An arginine projects from a beta strand of archaeal Ribonuclease P protein component 1, and a nanobody lays its CDR3 alongside that strand. All structures and outcomes described here are computational predictions, and none has been tested by experiment.

The target sequence is: MKINPQNILQHELIGLRTEVEDSTNKEVEGLFGTVVDETRNMLVIKNTSGKDKKIPKAGTTFVFELPEVKVRLRGDMLVSRPEDRIKK

The starting nanobody is: QWQLVESGGGLVQAGGSLRLSCTASGFTVSDDSNGWYRQTAGNEREWVASIDPGGNTNYADSVKGRFTISRDNAKNTVYLQMNSLKPEDTAVYYCAAFDYRNKVVTIYWGQGTPVTVSS

Residues are numbered sequentially along each chain, without an antibody numbering scheme. At the start, binder residues 103 to 107 follow target residues Val69 to Arg72, partly through hydrogen bonds between the backbones. The binder's Phe98 rests on target Pro5 and Gln6, while its framework reaches target residues including Leu9, Gln10 and Met77. Each candidate is made from the working design, meaning the best so far, and compared with it.

Ser50His+Val104Gln ranks lower than the starting design. In CDR2, histidine lies against target Gln6, which serine only grazes. In CDR3, glutamine keeps valine's contacts with target Lys70 and Arg72, and binder Ile107 gains a backbone hydrogen bond to Arg72. These contacts do not explain the decline. Losing valine's preference for strand geometry may matter, but the substitutions are not tested separately.

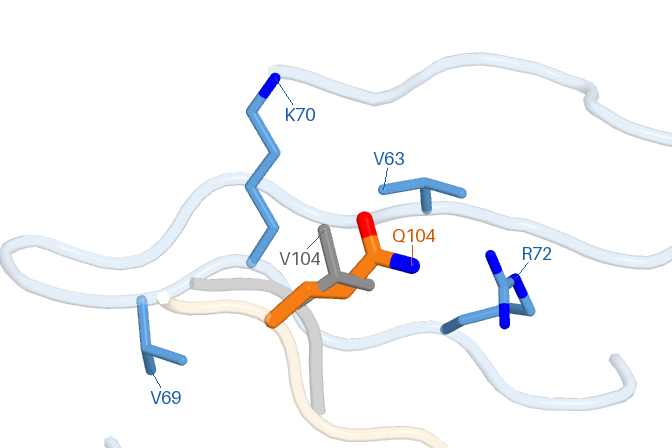
Val104Gln beside target Val63, Val69, Lys70 and Arg72, with the old side chain gray, the new one orange and target residues blue. Dashes in these pictures mark polar contacts in a single prediction; the discussion ignores those that don't recur across predictions.

Phe98Leu leaves predicted affinity about the same. Leucine covers target Pro5 and Gln6 as phenylalanine does, which suggests that this CDR3 position can manage without an aromatic ring. Binder Ser50 also gains a hydrogen bond to Gln6, and binder Tyr100 settles against Pro5, with no net benefit. The working design keeps Phe98.

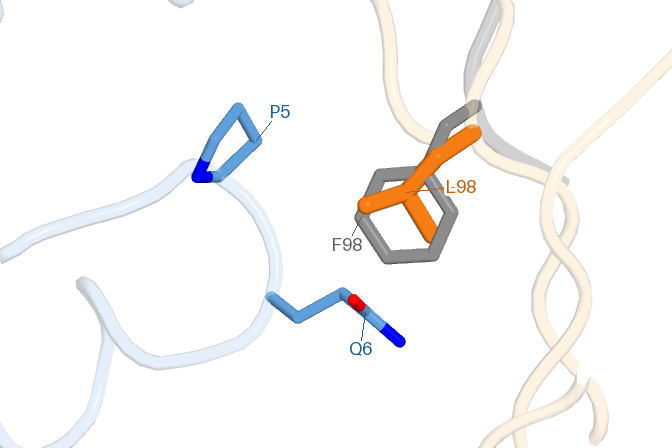
Phe98Leu with target Pro5 and Gln6.

Tyr100Leu is disfavored by the calculation. The CDR3 tyrosine only brushes target Pro5, Gln6 and Val69, and leucine makes no lasting contact at all. Even a light touch seems useful here, perhaps because the long aromatic side chain spans a gap that leucine cannot.

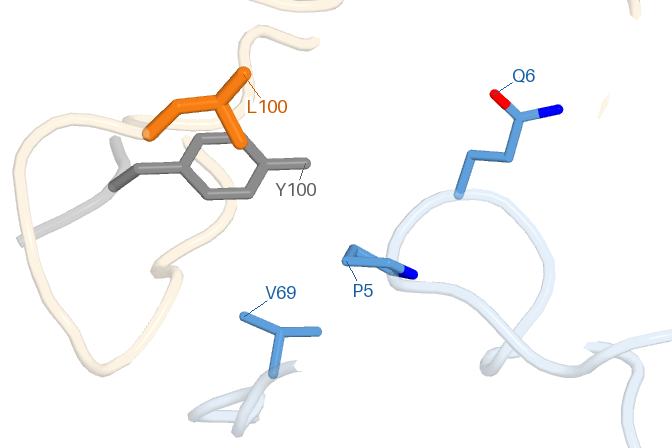
Tyr100Leu near target Pro5, Gln6 and Val69.

With Lys103Arg+Val105Glu, predicted affinity falls steeply. Beforehand, the backbone of binder Lys103 bonds to target Lys70, while Val105 pairs its backbone with Lys70 and Arg72 and places its side chain against target Pro5 and Val69. The candidate has no reliable bound arrangement. A charged glutamate in that nonpolar spot is a plausible cause, though arginine's share is unknown.

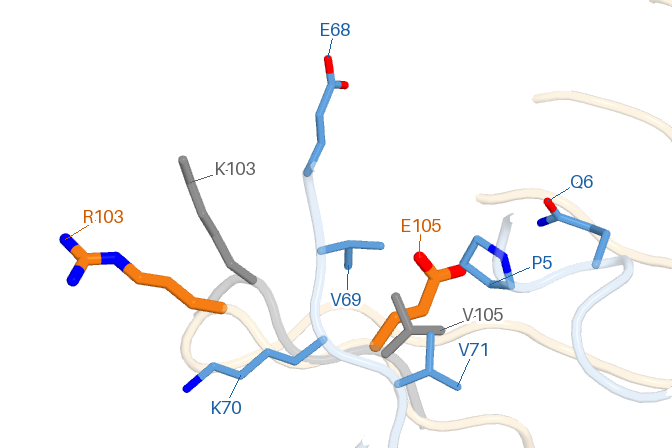
Lys103Arg+Val105Glu with target residues including Pro5, Val69, Lys70 and Val71.

Ile107Tyr scores far below the working design. Near the end of CDR3, isoleucine meets target Val71, matching one aliphatic side chain with another. With tyrosine, the binder's placement becomes too uncertain to read contacts from. The space probably cannot accommodate a long, rigid ring with a polar tip.

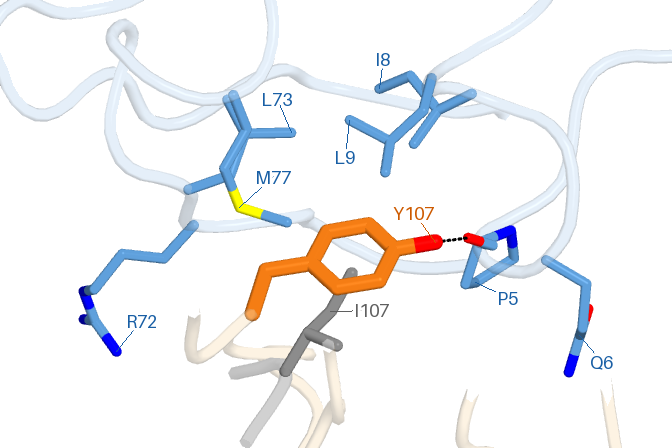
Ile107Tyr among target residues including Pro5, Leu9, Leu73 and Met77.

Phe98Thr is predicted to destabilize the complex severely. Phenylalanine spreads over target Pro5 and Gln6, whereas the threonine candidate yields no dependable model of binding. Since leucine is tolerated, the missing ring is unlikely to be the whole problem. Threonine is probably too short and polar to cover this patch.

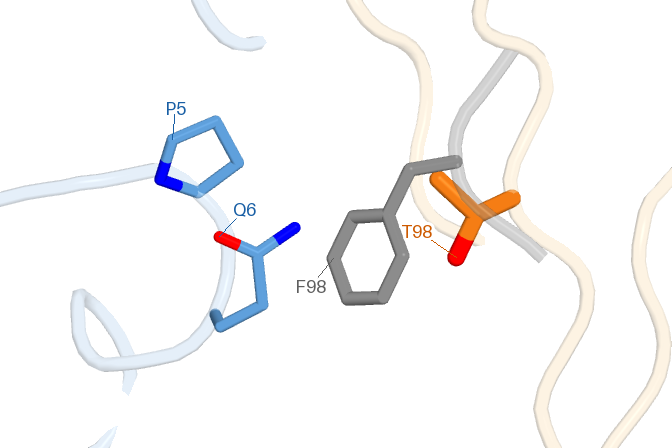
Phe98Thr beside target Pro5 and Gln6.

Val105Thr ranks much lower. Threonine has nearly valine's shape but replaces a methyl group with a hydroxyl, in the side chain facing target Pro5 and Val69. The new contacts cannot be assigned with confidence. A likely cost is that the hydroxyl must give up water without finding another hydrogen-bond partner.

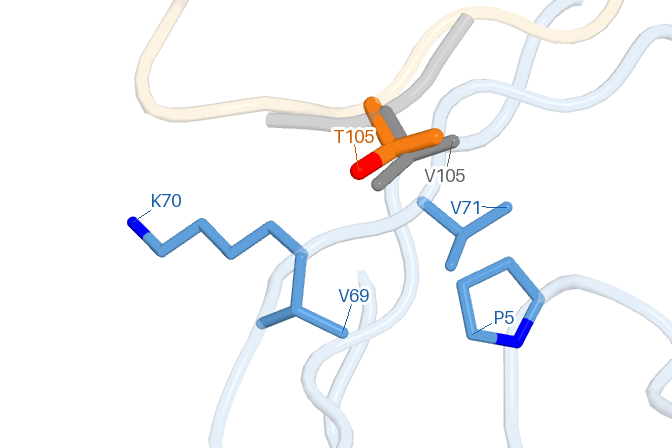
Val105Thr with target Pro5, Val69, Lys70 and Val71.

The calculation strongly disfavors Val105Leu. Valine's fit against target Pro5 and Val69 gives way to an uncertain placement of the binder, so being nonpolar is evidently insufficient. Leucine is larger and branches farther from the backbone, which may crowd the site and disturb pairing with the target strand.

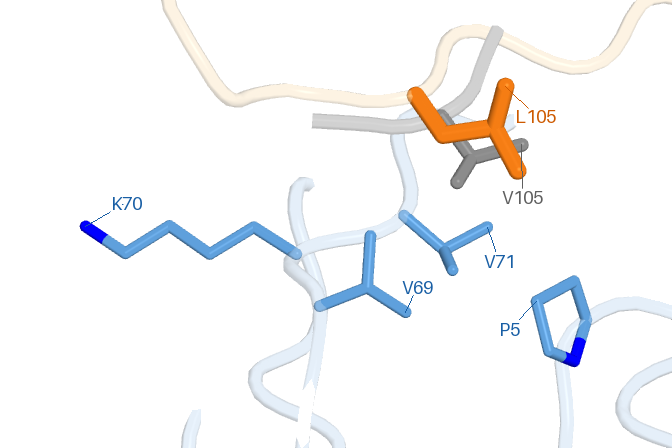
Val105Leu near target Pro5, Val69, Lys70 and Val71.

Phe98Tyr scores below the working design. Both rings lie on target Pro5 and Gln6, so the contacts alone do not account for the difference. Taken with the leucine and threonine results, it suggests that this position prefers a sizable side chain without a polar group.

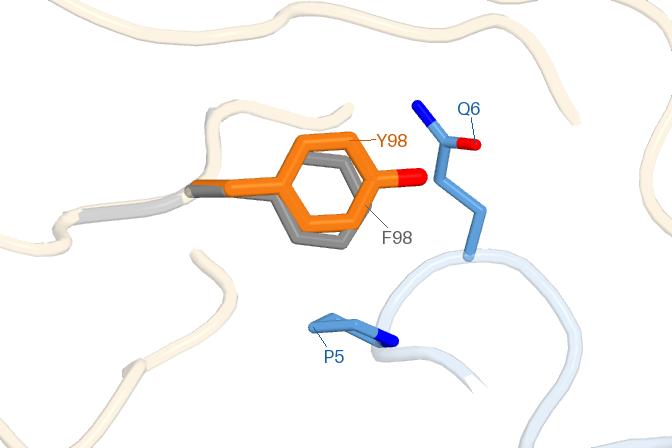
Phe98Tyr next to target Pro5 and Gln6.

Lys103Tyr+Thr106Trp brings a large drop in predicted affinity. In the working design, Lys103 shares a backbone hydrogen bond with target Lys70, and Thr106 hydrogen-bonds to target Arg72. No trustworthy binding geometry emerges for the candidate. The bulky rings may crowd the strand or displace the polar contact with Arg72, but neither can be blamed individually.

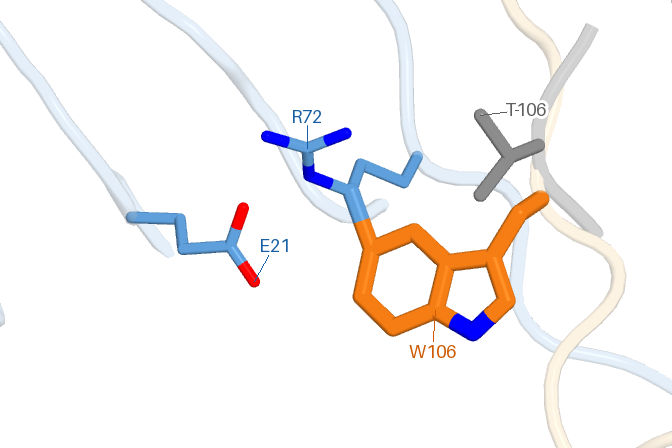
Thr106Trp with target Glu21 and Arg72.

Thr106Asp brings a large rise in predicted affinity. Threonine's hydrogen bond to target Arg72 becomes a salt bridge, in which a negative carboxylate complements the positive guanidinium group. Binder Val104 also gains packing against target Val63 and Val71, and binder Tyr100 against target Pro5, so the charge pair may help seat CDR3 more closely. This candidate becomes the working design.

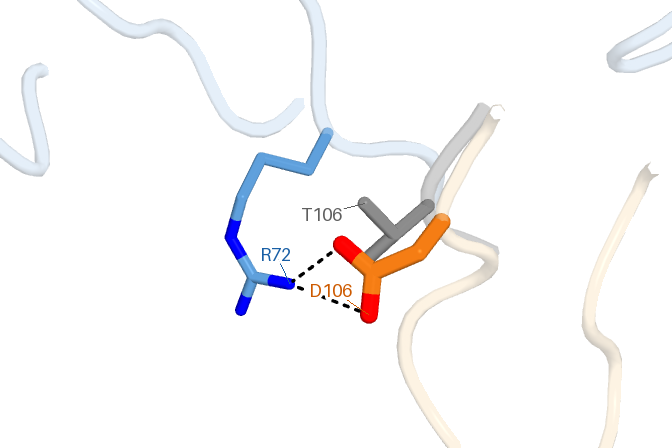
Thr106Asp beside target Arg72.

Ser50His+Lys103Asp ranks about level with the new working design and is not carried forward. Histidine again makes fuller contact with target Gln6, while binder Glu44 loses its packing against target Ser80. Binder position 103 only skims target Lys70, whether as lysine or aspartate. Reversing the charge creates no salt bridge, perhaps because the charged groups are poorly placed to meet.

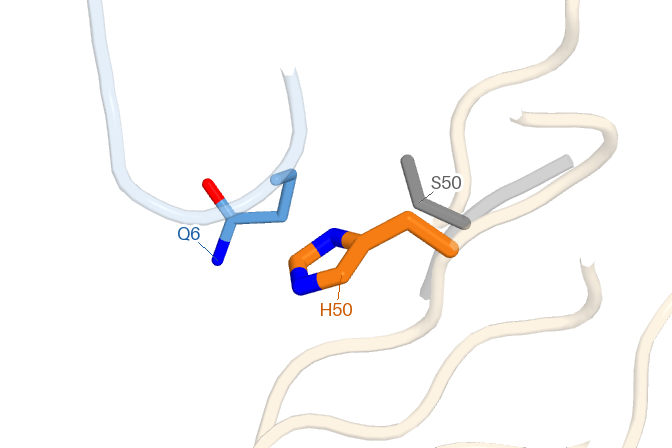
Ser50His near target Gln6.

Thr28Ala+Ser33Thr is favored by the calculation, and both CDR1 substitutions enter the working design. Position 28 has no persistent target contact before or after. At position 33, serine's glancing touch on target Gln6 becomes firmer packing. Threonine's extra methyl group is a reasonable explanation, although an indirect contribution from Ala28 cannot be excluded. The binder's Glu44 again loses its packing against target Ser80.

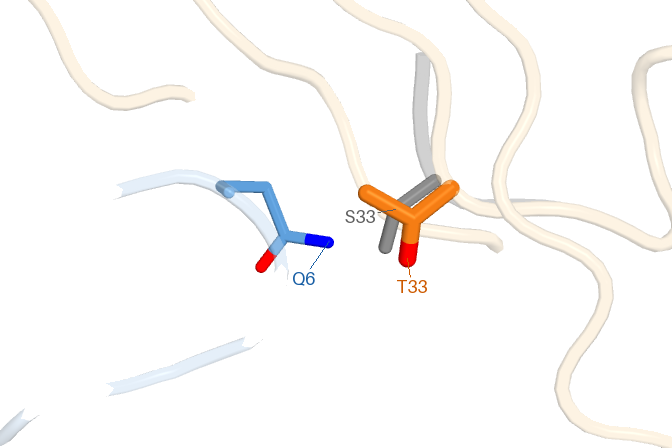
Ser33Thr with target Gln6.

Val105Ile+Asp106Trp is predicted to destabilize the complex greatly. In the working design, Val105 nestles against target Pro5, Val69 and Val71, and Asp106 pairs with Arg72. The candidate cannot be placed reliably. Tryptophan has no charge to sustain the salt bridge, and isoleucine adds bulk at a seemingly snug site, so both may contribute.

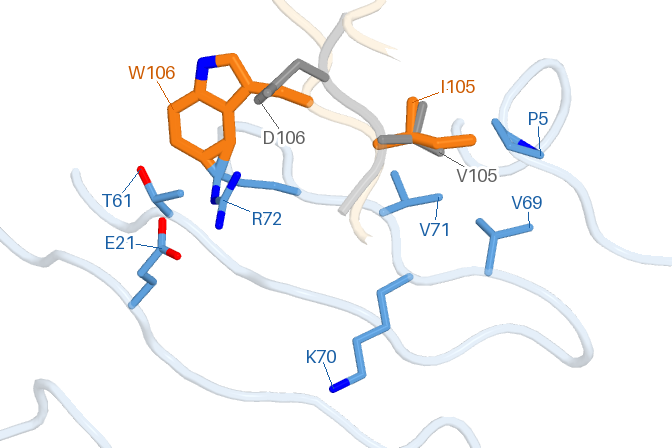
Val105Ile+Asp106Trp among target residues including Pro5, Val69, Val71 and Arg72.

Asp32His scores above the working design and is carried forward. Neither residue makes a steady contact with the target from this CDR1 position, so the interface offers no direct explanation. Removing a negative charge might alter the loop's conformation or its electrostatic surroundings, but that is conjecture.

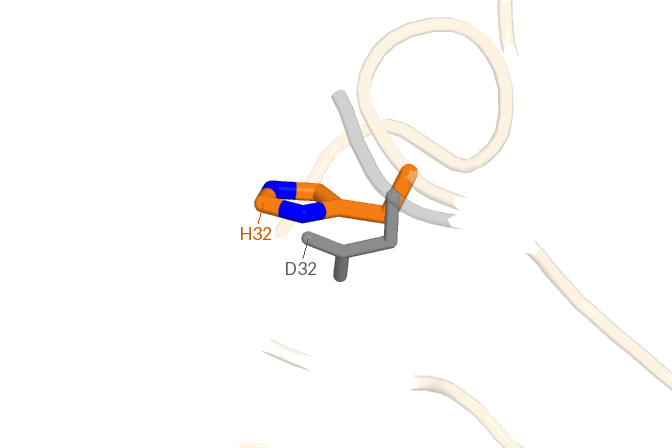
Asp32His, with no target residue close enough to be drawn.

For Val105Gln, predicted affinity falls sharply. Glutamine preserves the backbone hydrogen bonds to target Lys70 and Arg72 and still touches Val69, but it loses valine's packing against Pro5 and Val71. Binder Thr33 and Tyr100 also lose their packing against target Gln6 and Val69, respectively. Backbone pairing apparently cannot make up for a long, polar side chain in this nonpolar recess.

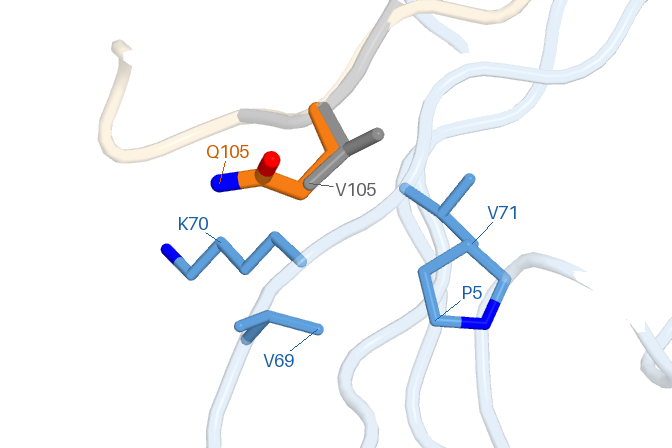
Val105Gln beside target Pro5, Val69, Lys70 and Val71.

Val105Ile ranks lower. Isoleucine retains valine's packing against target Pro5, Val69 and Val71, along with the backbone bonds, although binder Tyr100 no longer rests on Val69. Sharing valine's branching and nonpolar character may make it less disruptive than the other replacements, while its extra carbon may still be too much. The milder decline also suggests that tryptophan contributes to the large loss with Val105Ile+Asp106Trp.

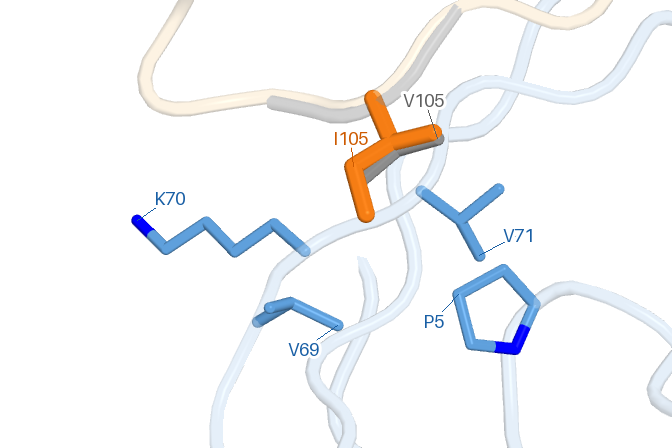
Val105Ile with target Pro5, Val69, Lys70 and Val71.

Tyr100Leu+Asp106Thr is heavily disfavored by the calculation. By now Tyr100 lies against target Pro5 and Val69 and hydrogen-bonds to Gln6, and leucine keeps none of this. Threonine reduces the salt bridge with target Arg72 to a hydrogen bond. Binder Thr33 loses its packing against Gln6, as does Val104 against target Val63 and Val71, though binder Lys103 regains its backbone bond to Lys70. The earlier single substitutions at positions 100 and 106 suggest that both changes carry a cost.

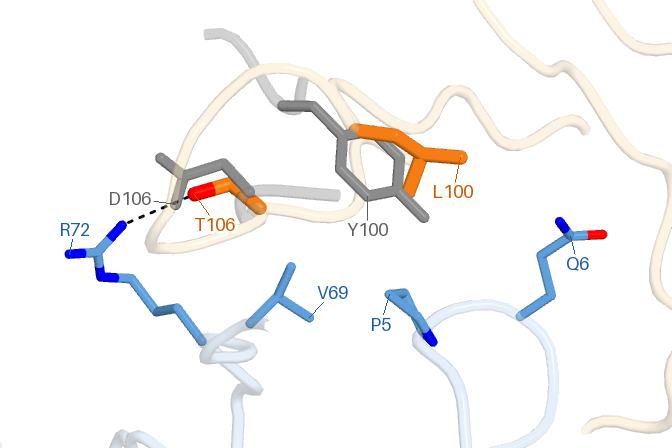
Tyr100Leu+Asp106Thr near target Pro5, Gln6, Val69 and Arg72.

The best design overall carries Thr28Ala+Asp32His+Ser33Thr+Thr106Asp. It ranks far higher than the start, and its interface is predicted with confidence.

Its sequence is: QWQLVESGGGLVQAGGSLRLSCTASGFAVSDHTNGWYRQTAGNEREWVASIDPGGNTNYADSVKGRFTISRDNAKNTVYLQMNSLKPEDTAVYYCAAFDYRNKVVDIYWGQGTPVTVSS

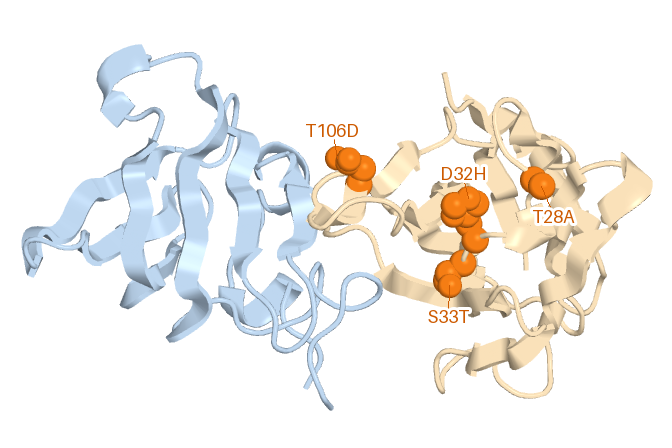
The whole final complex, with the target pale blue, the binder pale orange and the side chains that differ from the start as orange spheres.

Against this target, the predictions favor a CDR3 that pairs its backbone with target Lys70 and Arg72 and matches the chemistry on either side of that pairing. Aspartate at binder position 106 complements Arg72 and gives the largest computed gain. Position 105 calls for a compact, nonpolar, beta-branched side chain against target Pro5, Val69 and Val71, and valine outranks every alternative tried. Binder Val104 and Ile107 extend the nonpolar contact along the strand.

Around target Pro5 and Gln6, the calculation favors phenylalanine or leucine at binder position 98 and the reach of tyrosine at 100. In CDR1 it favors Thr33 together with Ala28, and also His32, for reasons the contacts do not reveal. Framework residues complete the modelled interface, with binder Tyr37 and Trp47 bonding to target Gln6 and Gln10, and binder Arg45 and Trp109 covering target Met77, though none of these is varied. The predictions argue against polar or larger side chains at 105, hydroxyl-bearing ones at 98, leucine at 100, tyrosine at 107 and giving up the negative charge at 106.